# An antibody against HypA, side chain by side chain

Our target was the archaeal hydrogenase maturation factor HypA: MFLKIRLDATSGVQMHEISVAQTIVNEILAEAERQSAAKVTRVVLELGKLTMLNFDQVSFWVSAFLEGTVGEDAEISITPVDGSVECRECKAISDVLVEDDPTLHYSVPQFTCERCGSHNTFICKGREMVIKTIRIER

The starting binder was this antibody Fv, numbered sequentially along each chain: VH: QVQLVESGGGVVQPGRSLRLSCAASGFTFSSVAMHWIRQSPGKGLEWVAIISYDGSEKYYADSVKGRFTISRDNSKNTLYLQMNSLRAEDTAVYYCAKKESRSKHRFAAMDVWGQGTTVTVSS VL: DIQMTQSPSTLSTSVGDRVTITCRASQSVYNFLAWYQQKPGKAPKLLIYKASNLQSGVPSRFSGSGSGTEFTLTISSLQPDDFATYYCQQSVDGVTFGQGTKLEIK

A model of the two together, with the target as the first chain:
């Protein structure tokens, strides 16, 4: 069985990998309960690069929280999502390159459209925290 | 039956070195992380170090970093602690312990402990 | 560094009593807390992992509860074999132990 669940993104706050992992696991286990799962065997996460999370740390803590639960043997994988910005004026989509600066999240720059020069833009990808797939056994 | 047996403790002067060994049996040694923990009357239980199942990752308490080295020989089912530049505050009973075998958490609970070996550092 | 503080340091009690021991963390350890029992001259024995999960072979009179910064080990009806020292342990930032709680016969 394959299920897609979207978690709300947090903005303007440095995310702590442990707290993010706890939120993800709470949702995994809530969904497992709704489905009456005996076991969770695989979880695929979709995480945006603009979250500035350390994905290895998120994976580590998700596995740690799942120990002793129906998901204790689950295979955890993360699909990174590149950042992109859409212009509200001309609808051009531009890629956002993530720097190694850990403070970029707090001082999010104004993105200027590379096609038309407008500042009327928004982030359309790269802030995802989505449980893409939960595989279960009954 | 899972068993851990420490050896190599003794009385040494400050500044000297000592090497502790921990012989493991009754489980697949090469599949689990191993810890060293020490216990003294003044400080109680104090974690010392952990080594990953394959020896590729090692972590130390700040009090021993740079002086102690954890290692393992998976072909001999043996864990080691090399203790250099010993100080009086290193006096303790030293235990080896195994991490719970099925846990992926590197610092998870320690489900089997040895009986300990005593290290005394005094002039 | 996460400091773990246990209370009480010593508890005088009787067989059959309900016993509670408290462990407090200086910052959140979520549910990554273990409890150990130690008898004189012996190594510690794991009782509880992840705050509330009973280790295999541990009697059901032992239970753990709590999350975040405050945790409790409970013995529902104390047995003669339960007189020992009890330690909590966090595993969020390295490993640190509480200073211990000794259960003594009254």
């Amino acid at each position: 069985m394959f299920l897609k669940i979207r978690l709300d993104a947090t903005s303007g706050v440095q995310m702590h990998e442990i707290s993010v992992a706890q939120t993800i696991v709470n949702e995994i286990l809530a969904e497992a309960e709704r489905q009456s799962a005996a076991k969770v065997t695989r979880v695929v996460l979709e995480l945006g690069k603009l979250t500035m999370l350390n994905f290895d740390q998120v994976s580590f803590w998700v596995s740690a929280f799942l120990e002793g639960t129906v998901g204790e043997d689950a295979e955890i994988s993360i699909t990174p999502v590149d950042g992109s910005v859409e212009c509200r004026e001309c609808k051009a989509i531009s890629d956002v390159l993530v720097e190694d600066d850990p403070t970029l999240h707090y001082s999010v720059p104004q993105f200027t459209c590379e096609r038309c020069g407008s500042h009327n833009t928004f982030i359309c990808k790269g802030r995802e925290m989505v449980i893409k797939t939960i595989r279960i056994e009954r | 039956q899972v068993q851990l047996v420490e050896s190599g403790g003794g009385v040494v002067q400050p500044g000297r070195s000592l090497r502790l060994s921990c012989a493991a049996s009754g489980f697949t040694f090469s599949s689990v992380a191993m810890h060293w923990i020490r216990q003294s009357p003044g400080k109680g239980l104090e974690w010392v170090a952990i080594i990953s199942y394959d020896g590729s990752e090692k972590y130390y308490a700040d009090s021993v970093k740079g002086r102690f080295t954890i290692s393992r020989d998976n072909s001999k089912n043996t864990l080691y602690l090399q203790m250099n530049s010993l100080r009086a505050e290193d006096t303790a009973v030293y235990y080896c312990a195994k991490k719970e075998s099925r846990s992926k958490h590197r610092f998870a609970a320690m489900d089997v402990w040895g009986q300990g070996t005593t290290v005394t550092v005094s002039s | 560094d996460i400091q773990m503080t246990q209370s009480p340091s010593t508890l005088s009690t009787s067989v059959g009593d309900r016993v509670t021991i408290t462990c407090r963390a200086s910052q959140s350890v979520y549910n990554f807390l273990a409890w150990y029992q130690q008898k004189p001259g012996k190594a510690p024995k794991l009782l509880i992992y992840k705050a509330s999960n009973l280790q295999s072979g541990v009697p059901s009179r032992f239970s753990g509860s709590g999350s975040g910064t405050e945790f409790t080990l409970t013995i529902s009806s104390l047995q003669p074999d339960d007189f020992a020292t009890y330690y909590c342990q966090q595993s969020v930032d390295g490993v640190t132990f509480g200073q211990g709680t000794k259960l003594e016969i009254k």

The site comprised helical target residues from Ile18 to Gln22 and from Phe60 to Phe65, plus a loop bearing Glu67, Gly68 and Glu72. Every structure and binding outcome here was computed, not measured. Each design was built on the best so far, the parent.

## The light chain and the helices

Let's begin with light-chain V92F, where the valine grazed target Ile18 and Trp61. With V92F, the binder was expected to bind far less tightly. No reliable pose emerged; perhaps the ring needed more room than this edge offered.

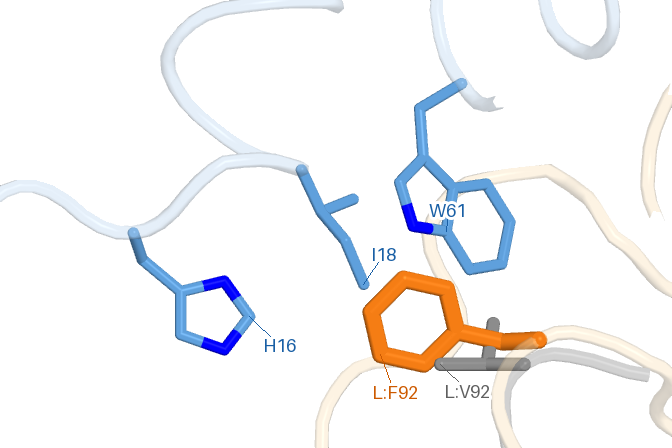
Light-chain V92F overlaid on the parent's pose near target His16, Ile18 and Trp61, with the old side chain gray, the new orange and the target blue. Dashes in these pictures mark polar contacts in a single prediction; a bond that most other predictions lack is treated as absent in the text.

Next came heavy-chain R106Y with light-chain F32A/N53L/V92W. Arg106 had rested on target Phe60, and Phe32 on Trp61, Ala64 and Phe65; Asn53 brushed Gly68, and Val92 brushed Ile18 and Trp61. Predicted binding worsened. The pose was uncertain, and losing the ring at 32 was one suspect among several.

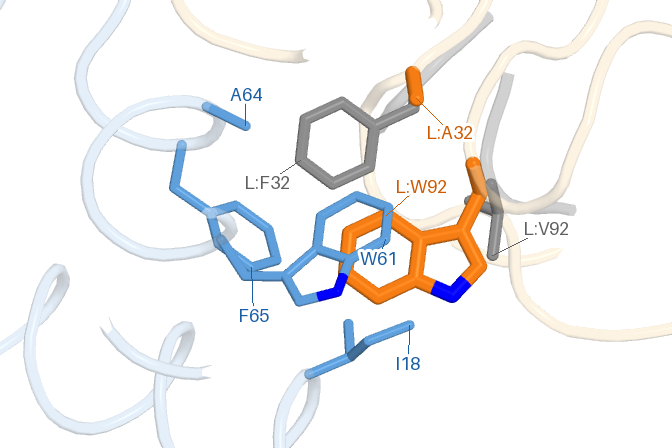
Light-chain F32A/V92W overlaid on the parent's pose near target Ile18, Trp61, Ala64 and Phe65.

Heavy-chain S103T came with light-chain Y30I/N53D/S91A. Ser103 had hydrogen-bonded to target Glu67, while Tyr30 lay against Ile18, Gln22 and Phe65 and hydrogen-bonded to Ser19. Asn53 and Ser91 skimmed Gly68 and Trp61, respectively. The modelled interaction was much weaker than the parent's. Without a dependable pose, no single edit could be blamed.

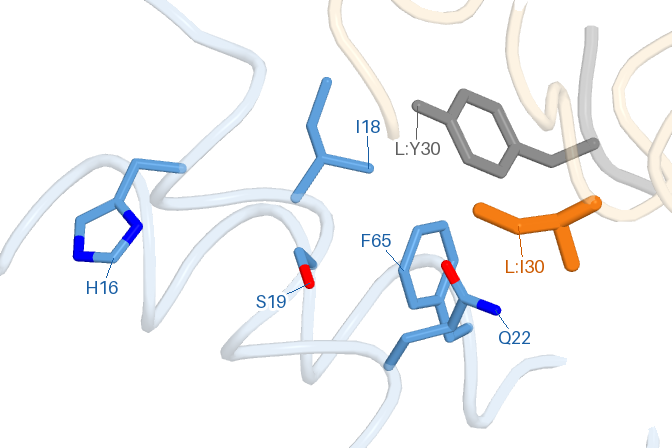
Light-chain Y30I near target Ile18, Ser19, Gln22 and Phe65.

Heavy-chain R102E/S103N with light-chain F32L replaced an arginine lacking steady contacts, the serine bonded to target Glu67, and the ring on Trp61, Ala64 and Phe65. Against the parent, this variant was predicted to bind far more weakly. It found no convincing pose. Leucine may have covered the aromatic patch poorly, though the other edits could also have mattered.

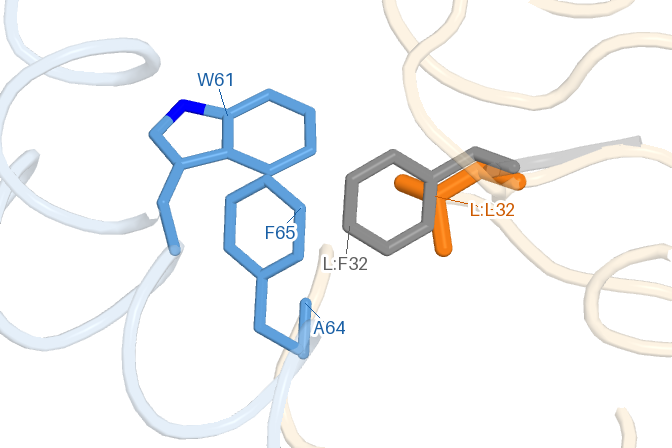
Light-chain F32L overlaid on the parent's pose near target Trp61, Ala64 and Phe65.

## Around Phe60 and Trp61

Heavy-chain R106I changed the arginine lying on target Phe60. With it, the binder was expected to bind more tightly, and this design became the parent. Isoleucine only grazed Phe60, so the contacts did not explain the gain.

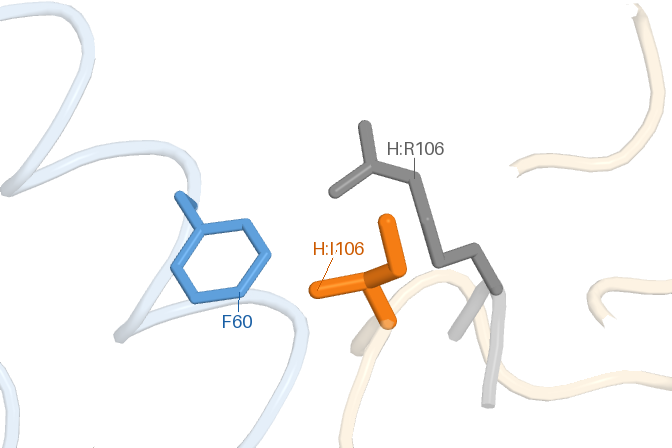
Heavy-chain R106I beside target Phe60.

Then came heavy-chain K104N/H105Y with light-chain S28I/D93N. Lys104 had hydrogen-bonded through its backbone to target Glu67, and His105 sat on Phe60 and Trp61; neither light-chain residue had a steady partner. Computed binding worsened sharply, with no trustworthy pose. Tyrosine may have crowded the histidine's spot, but that edit was never isolated.

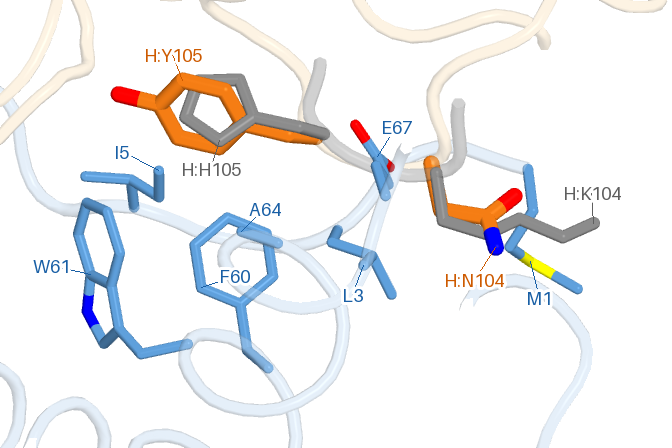
Heavy-chain K104N/H105Y near target Phe60, Trp61, Ala64 and Glu67.

Heavy-chain K104P, alone, addressed that same lysine with its backbone bond to target Glu67. The predicted interaction was weaker than the parent's, and the pose was unresolved. Proline has no amide hydrogen and restricts the backbone, either of which might have disrupted the bond.

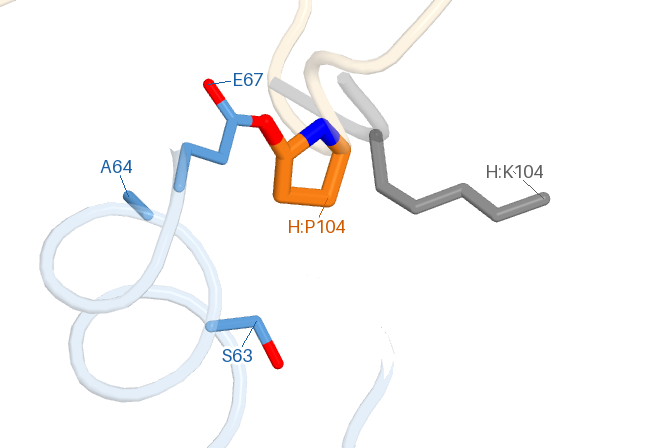
Heavy-chain K104P near target Ser63, Ala64 and Glu67.

Now consider light-chain F32V, a lone edit to the ring covering target Trp61, Ala64 and Phe65. This variant was predicted to bind far more weakly than the parent, and no clear pose formed. Valine is hydrophobic too, so the patch probably needed phenylalanine's reach and flat face.

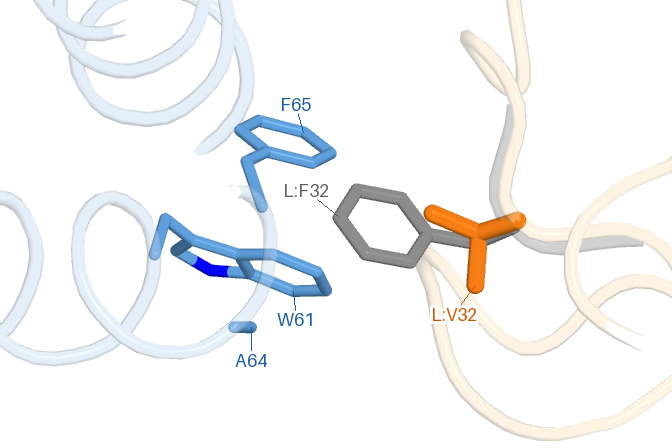
Light-chain F32V beside target Trp61, Ala64 and Phe65.

## The heavy chain and the Glu67 loop

In heavy-chain K99R/E100R/I106M/A109S, only Ile106 had touched the target with any regularity, lightly at Phe60. With these edits, the binder was expected to bind more tightly, and all were carried forward. The pose shifted: Arg99 formed a salt bridge with target Glu67, and Arg100 with Glu67 and Glu72. Met106 and Ser109 made no steady contact. Heavy-chain Lys104 lost its backbone bond, while light-chain Lys50 gained packing on Glu67. Charge matching plausibly helped, though no edit was tested separately.

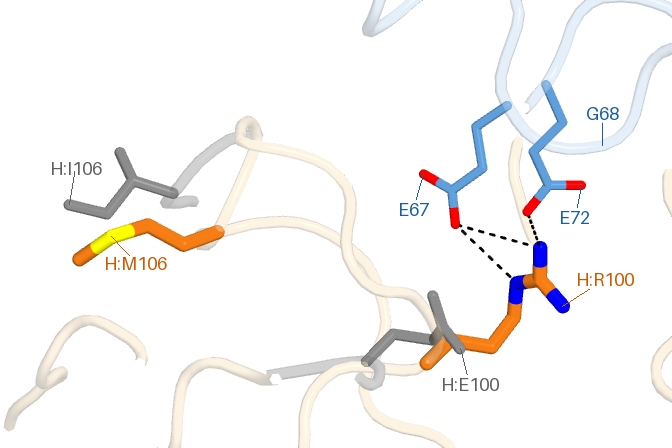
Heavy-chain E100R/I106M with target Glu67, Gly68 and Glu72.

Heavy-chain R99W/R100Y/S103E/K104R replaced both bridging arginines, a serine skimming target Glu67, and a lysine now lying on Phe60. Predicted binding worsened greatly, and the pose could not be settled. Removing positive charges and adding a negative one likely suited this acidic loop badly.

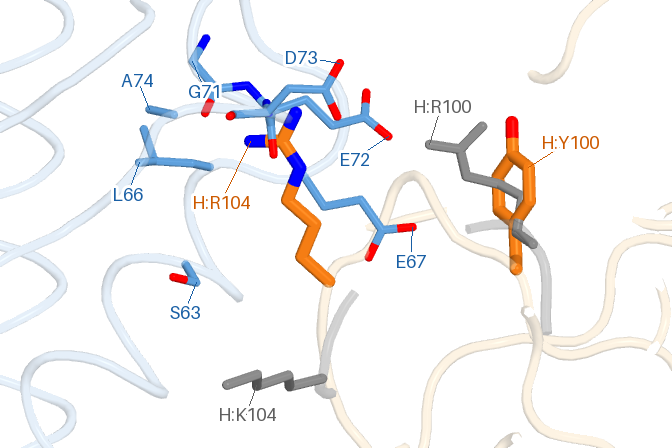
Heavy-chain R100Y/K104R overlaid on the parent's pose near target Ser63, Glu67 and Glu72.

Heavy-chain R100K/S101T came with light-chain Y30F/K50R. Arg100 had bridged target Glu67 and Glu72, and Ser101 hydrogen-bonded to Glu67. Tyr30 held Ile18, Ser19, Gln22 and Phe65, while Lys50 lay on Phe65 and Glu67 and bonded to their backbone. The modelled interaction was much weaker than the parent's.

Lys100 merely brushed Glu67, and Thr101 lost steady contact. Phe30 kept its packing and reached Met15 but lost the Ser19 hydrogen bond; Arg50 added a bond to Ala64's backbone. These conservative edits apparently cost more in polar contacts than they gained.

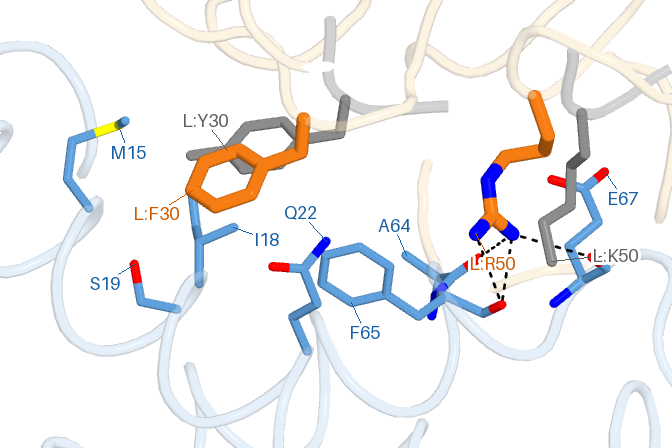
Light-chain Y30F/K50R with target Met15, Ile18, Ser19, Gln22, Ala64, Phe65 and Glu67.

Next were heavy-chain K104P/A108G and light-chain N31D. Lys104 had rested on target Phe60, Ala108 grazed Glu67, and Asn31 leaned on Phe65. This variant was predicted to bind more tightly and became the parent. Pro104 lay against Phe60 and Ser63, Gly108 had no steady contact, and Asp31 only skimmed Phe65. Heavy-chain Ser101 gained packing on Glu67, while light-chain Lys50 lost its packing on Phe65.

Why was proline acceptable now? Perhaps because the backbone bond at 104 had already gone, although the accompanying edits may have supplied the gain.

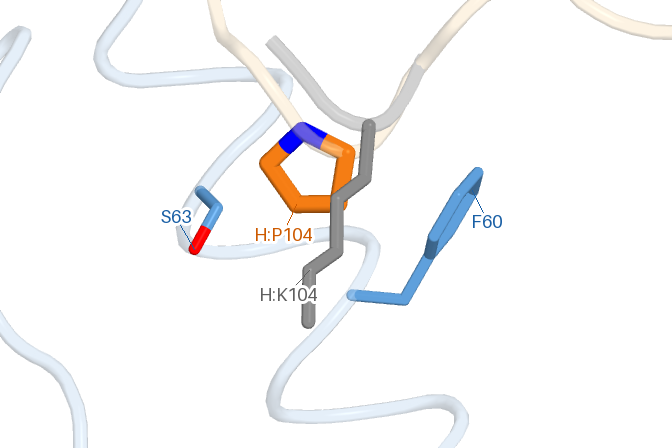
Heavy-chain K104P beside target Phe60 and Ser63.

Heavy-chain R99E reversed the charge of an arginine bridging to target Glu67. With it, the binder was expected to bind far less tightly. Glu99 found no steady partner, and the pose moved. Heavy-chain Phe107 settled onto Phe60, Ser63 and Ala64, but Arg100 lost Glu72, and Ser101 and Pro104 lost packing. Repulsion from Glu67 probably compounded the missing bridge.

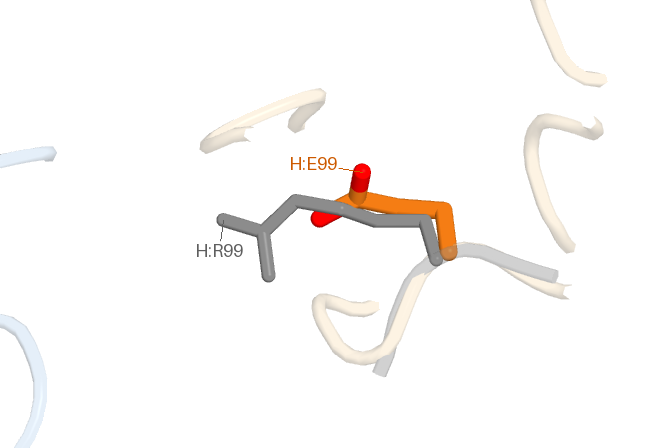
Heavy-chain R99E, with the parent overlaid on the new pose and no target residue near enough to draw.

## Across the loop and helices

Heavy-chain R99I/R100K/S103R came with light-chain Y30L. The arginines had bridged to the target's glutamates, Ser103 brushed Ser63 and Ala64, and Tyr30 covered Ile18, Gln22 and Phe65. Computed binding worsened sharply, leaving no credible pose. Disturbing the loop and helix contacts together may have been too much.

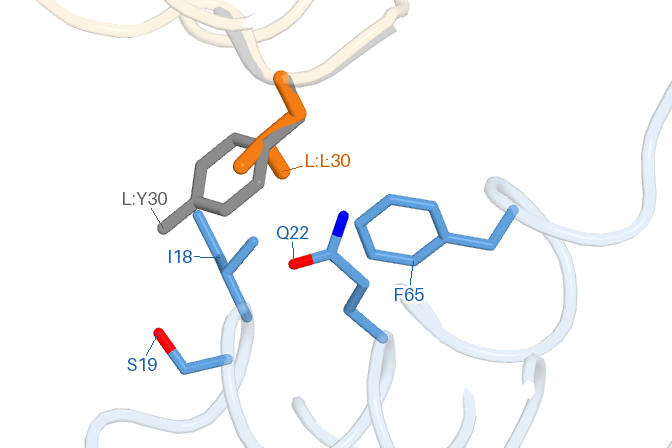
Light-chain Y30L overlaid on the parent's pose near target Ile18, Ser19, Gln22 and Phe65.

Heavy-chain R99F put a neutral ring in place of the arginine paired with target Glu67. The predicted interaction was weaker than the parent's. Phe99 made no steady contact; light-chain Tyr49 picked up Glu67, but heavy-chain Pro104 lost Ser63 and His105 lost Trp61. This milder setback than with glutamate suggested that losing the bridge hurt, and reversing the charge hurt more.

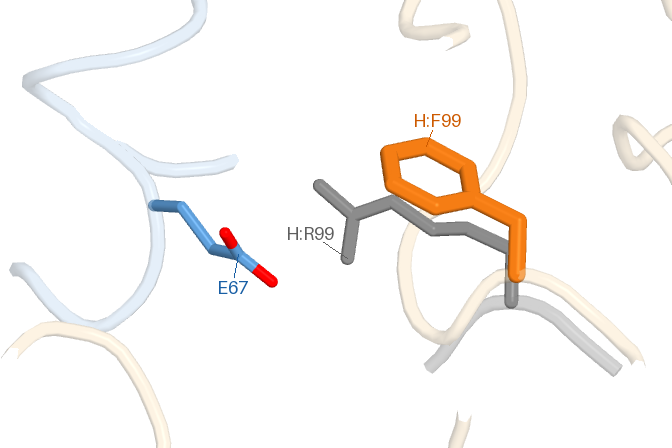
Heavy-chain R99F near target Glu67.

Heavy-chain S101T with light-chain Y30K/F32Y changed the serine against target Glu67, the tyrosine on Ile18, Gln22 and Phe65, and the phenylalanine on Trp61, Ala64 and Phe65. This variant was predicted to bind far more weakly than the parent. Its pose was uncertain, but a charge and a hydroxyl may have been unwelcome on that largely nonpolar surface.

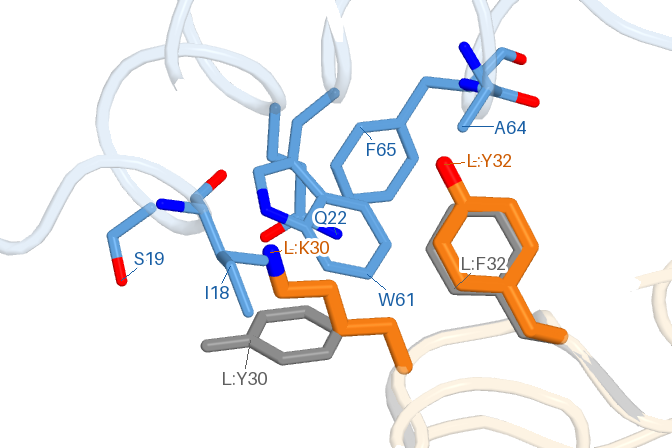
Light-chain Y30K/F32Y overlaid on the parent's pose near target Ile18, Gln22, Trp61 and Phe65.

## The whole interface

The best design carried heavy-chain K99R/E100R/K104P/R106M/A108G/A109S and light-chain N31D: VH: QVQLVESGGGVVQPGRSLRLSCAASGFTFSSVAMHWIRQSPGKGLEWVAIISYDGSEKYYADSVKGRFTISRDNSKNTLYLQMNSLRAEDTAVYYCAKRRSRSPHMFGSMDVWGQGTTVTVSS VL: DIQMTQSPSTLSTSVGDRVTITCRASQSVYDFLAWYQQKPGKAPKLLIYKASNLQSGVPSRFSGSGSGTEFTLTISSLQPDDFATYYCQQSVDGVTFGQGTKLEIK

It was predicted to bind far better than the starting antibody, with moderate confidence in the modelled interface.

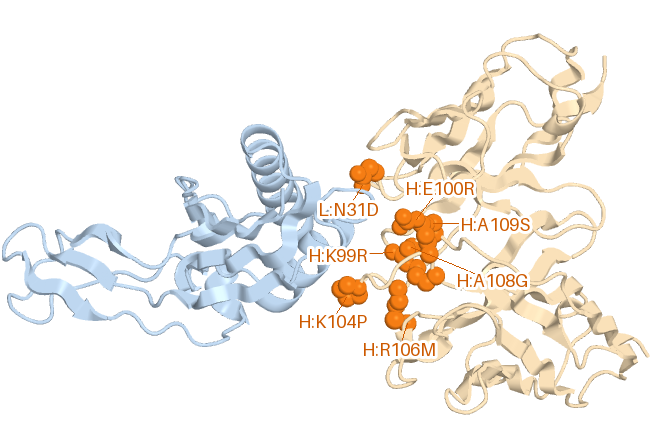
The final complex, with the target pale blue, the binder pale orange and the changed side chains as orange spheres.

So what did this target want? At Glu67 and Glu72, the predictions favored arginines at heavy-chain 99 and 100, with the clearest evidence at 99. Heavy-chain Ser101 lay alongside Glu67, and light-chain Lys50 bonded to the backbone of Phe65 and Glu67.

On the helices, they favored rings: light-chain Phe32 over Trp61, Ala64 and Phe65; light-chain Tyr30 over Ile18, Gln22 and Phe65; and heavy-chain His105 over Phe60, Trp61 and Ala64. Of these, only Phe32 was tested alone. Heavy-chain Pro104 fitted against Phe60 and Ser63, but only in the later design, after the pose had shifted.

The predictions argued against an acid or a neutral ring at heavy-chain 99, a smaller side chain at light-chain 32, and a bulky aromatic at light-chain 92.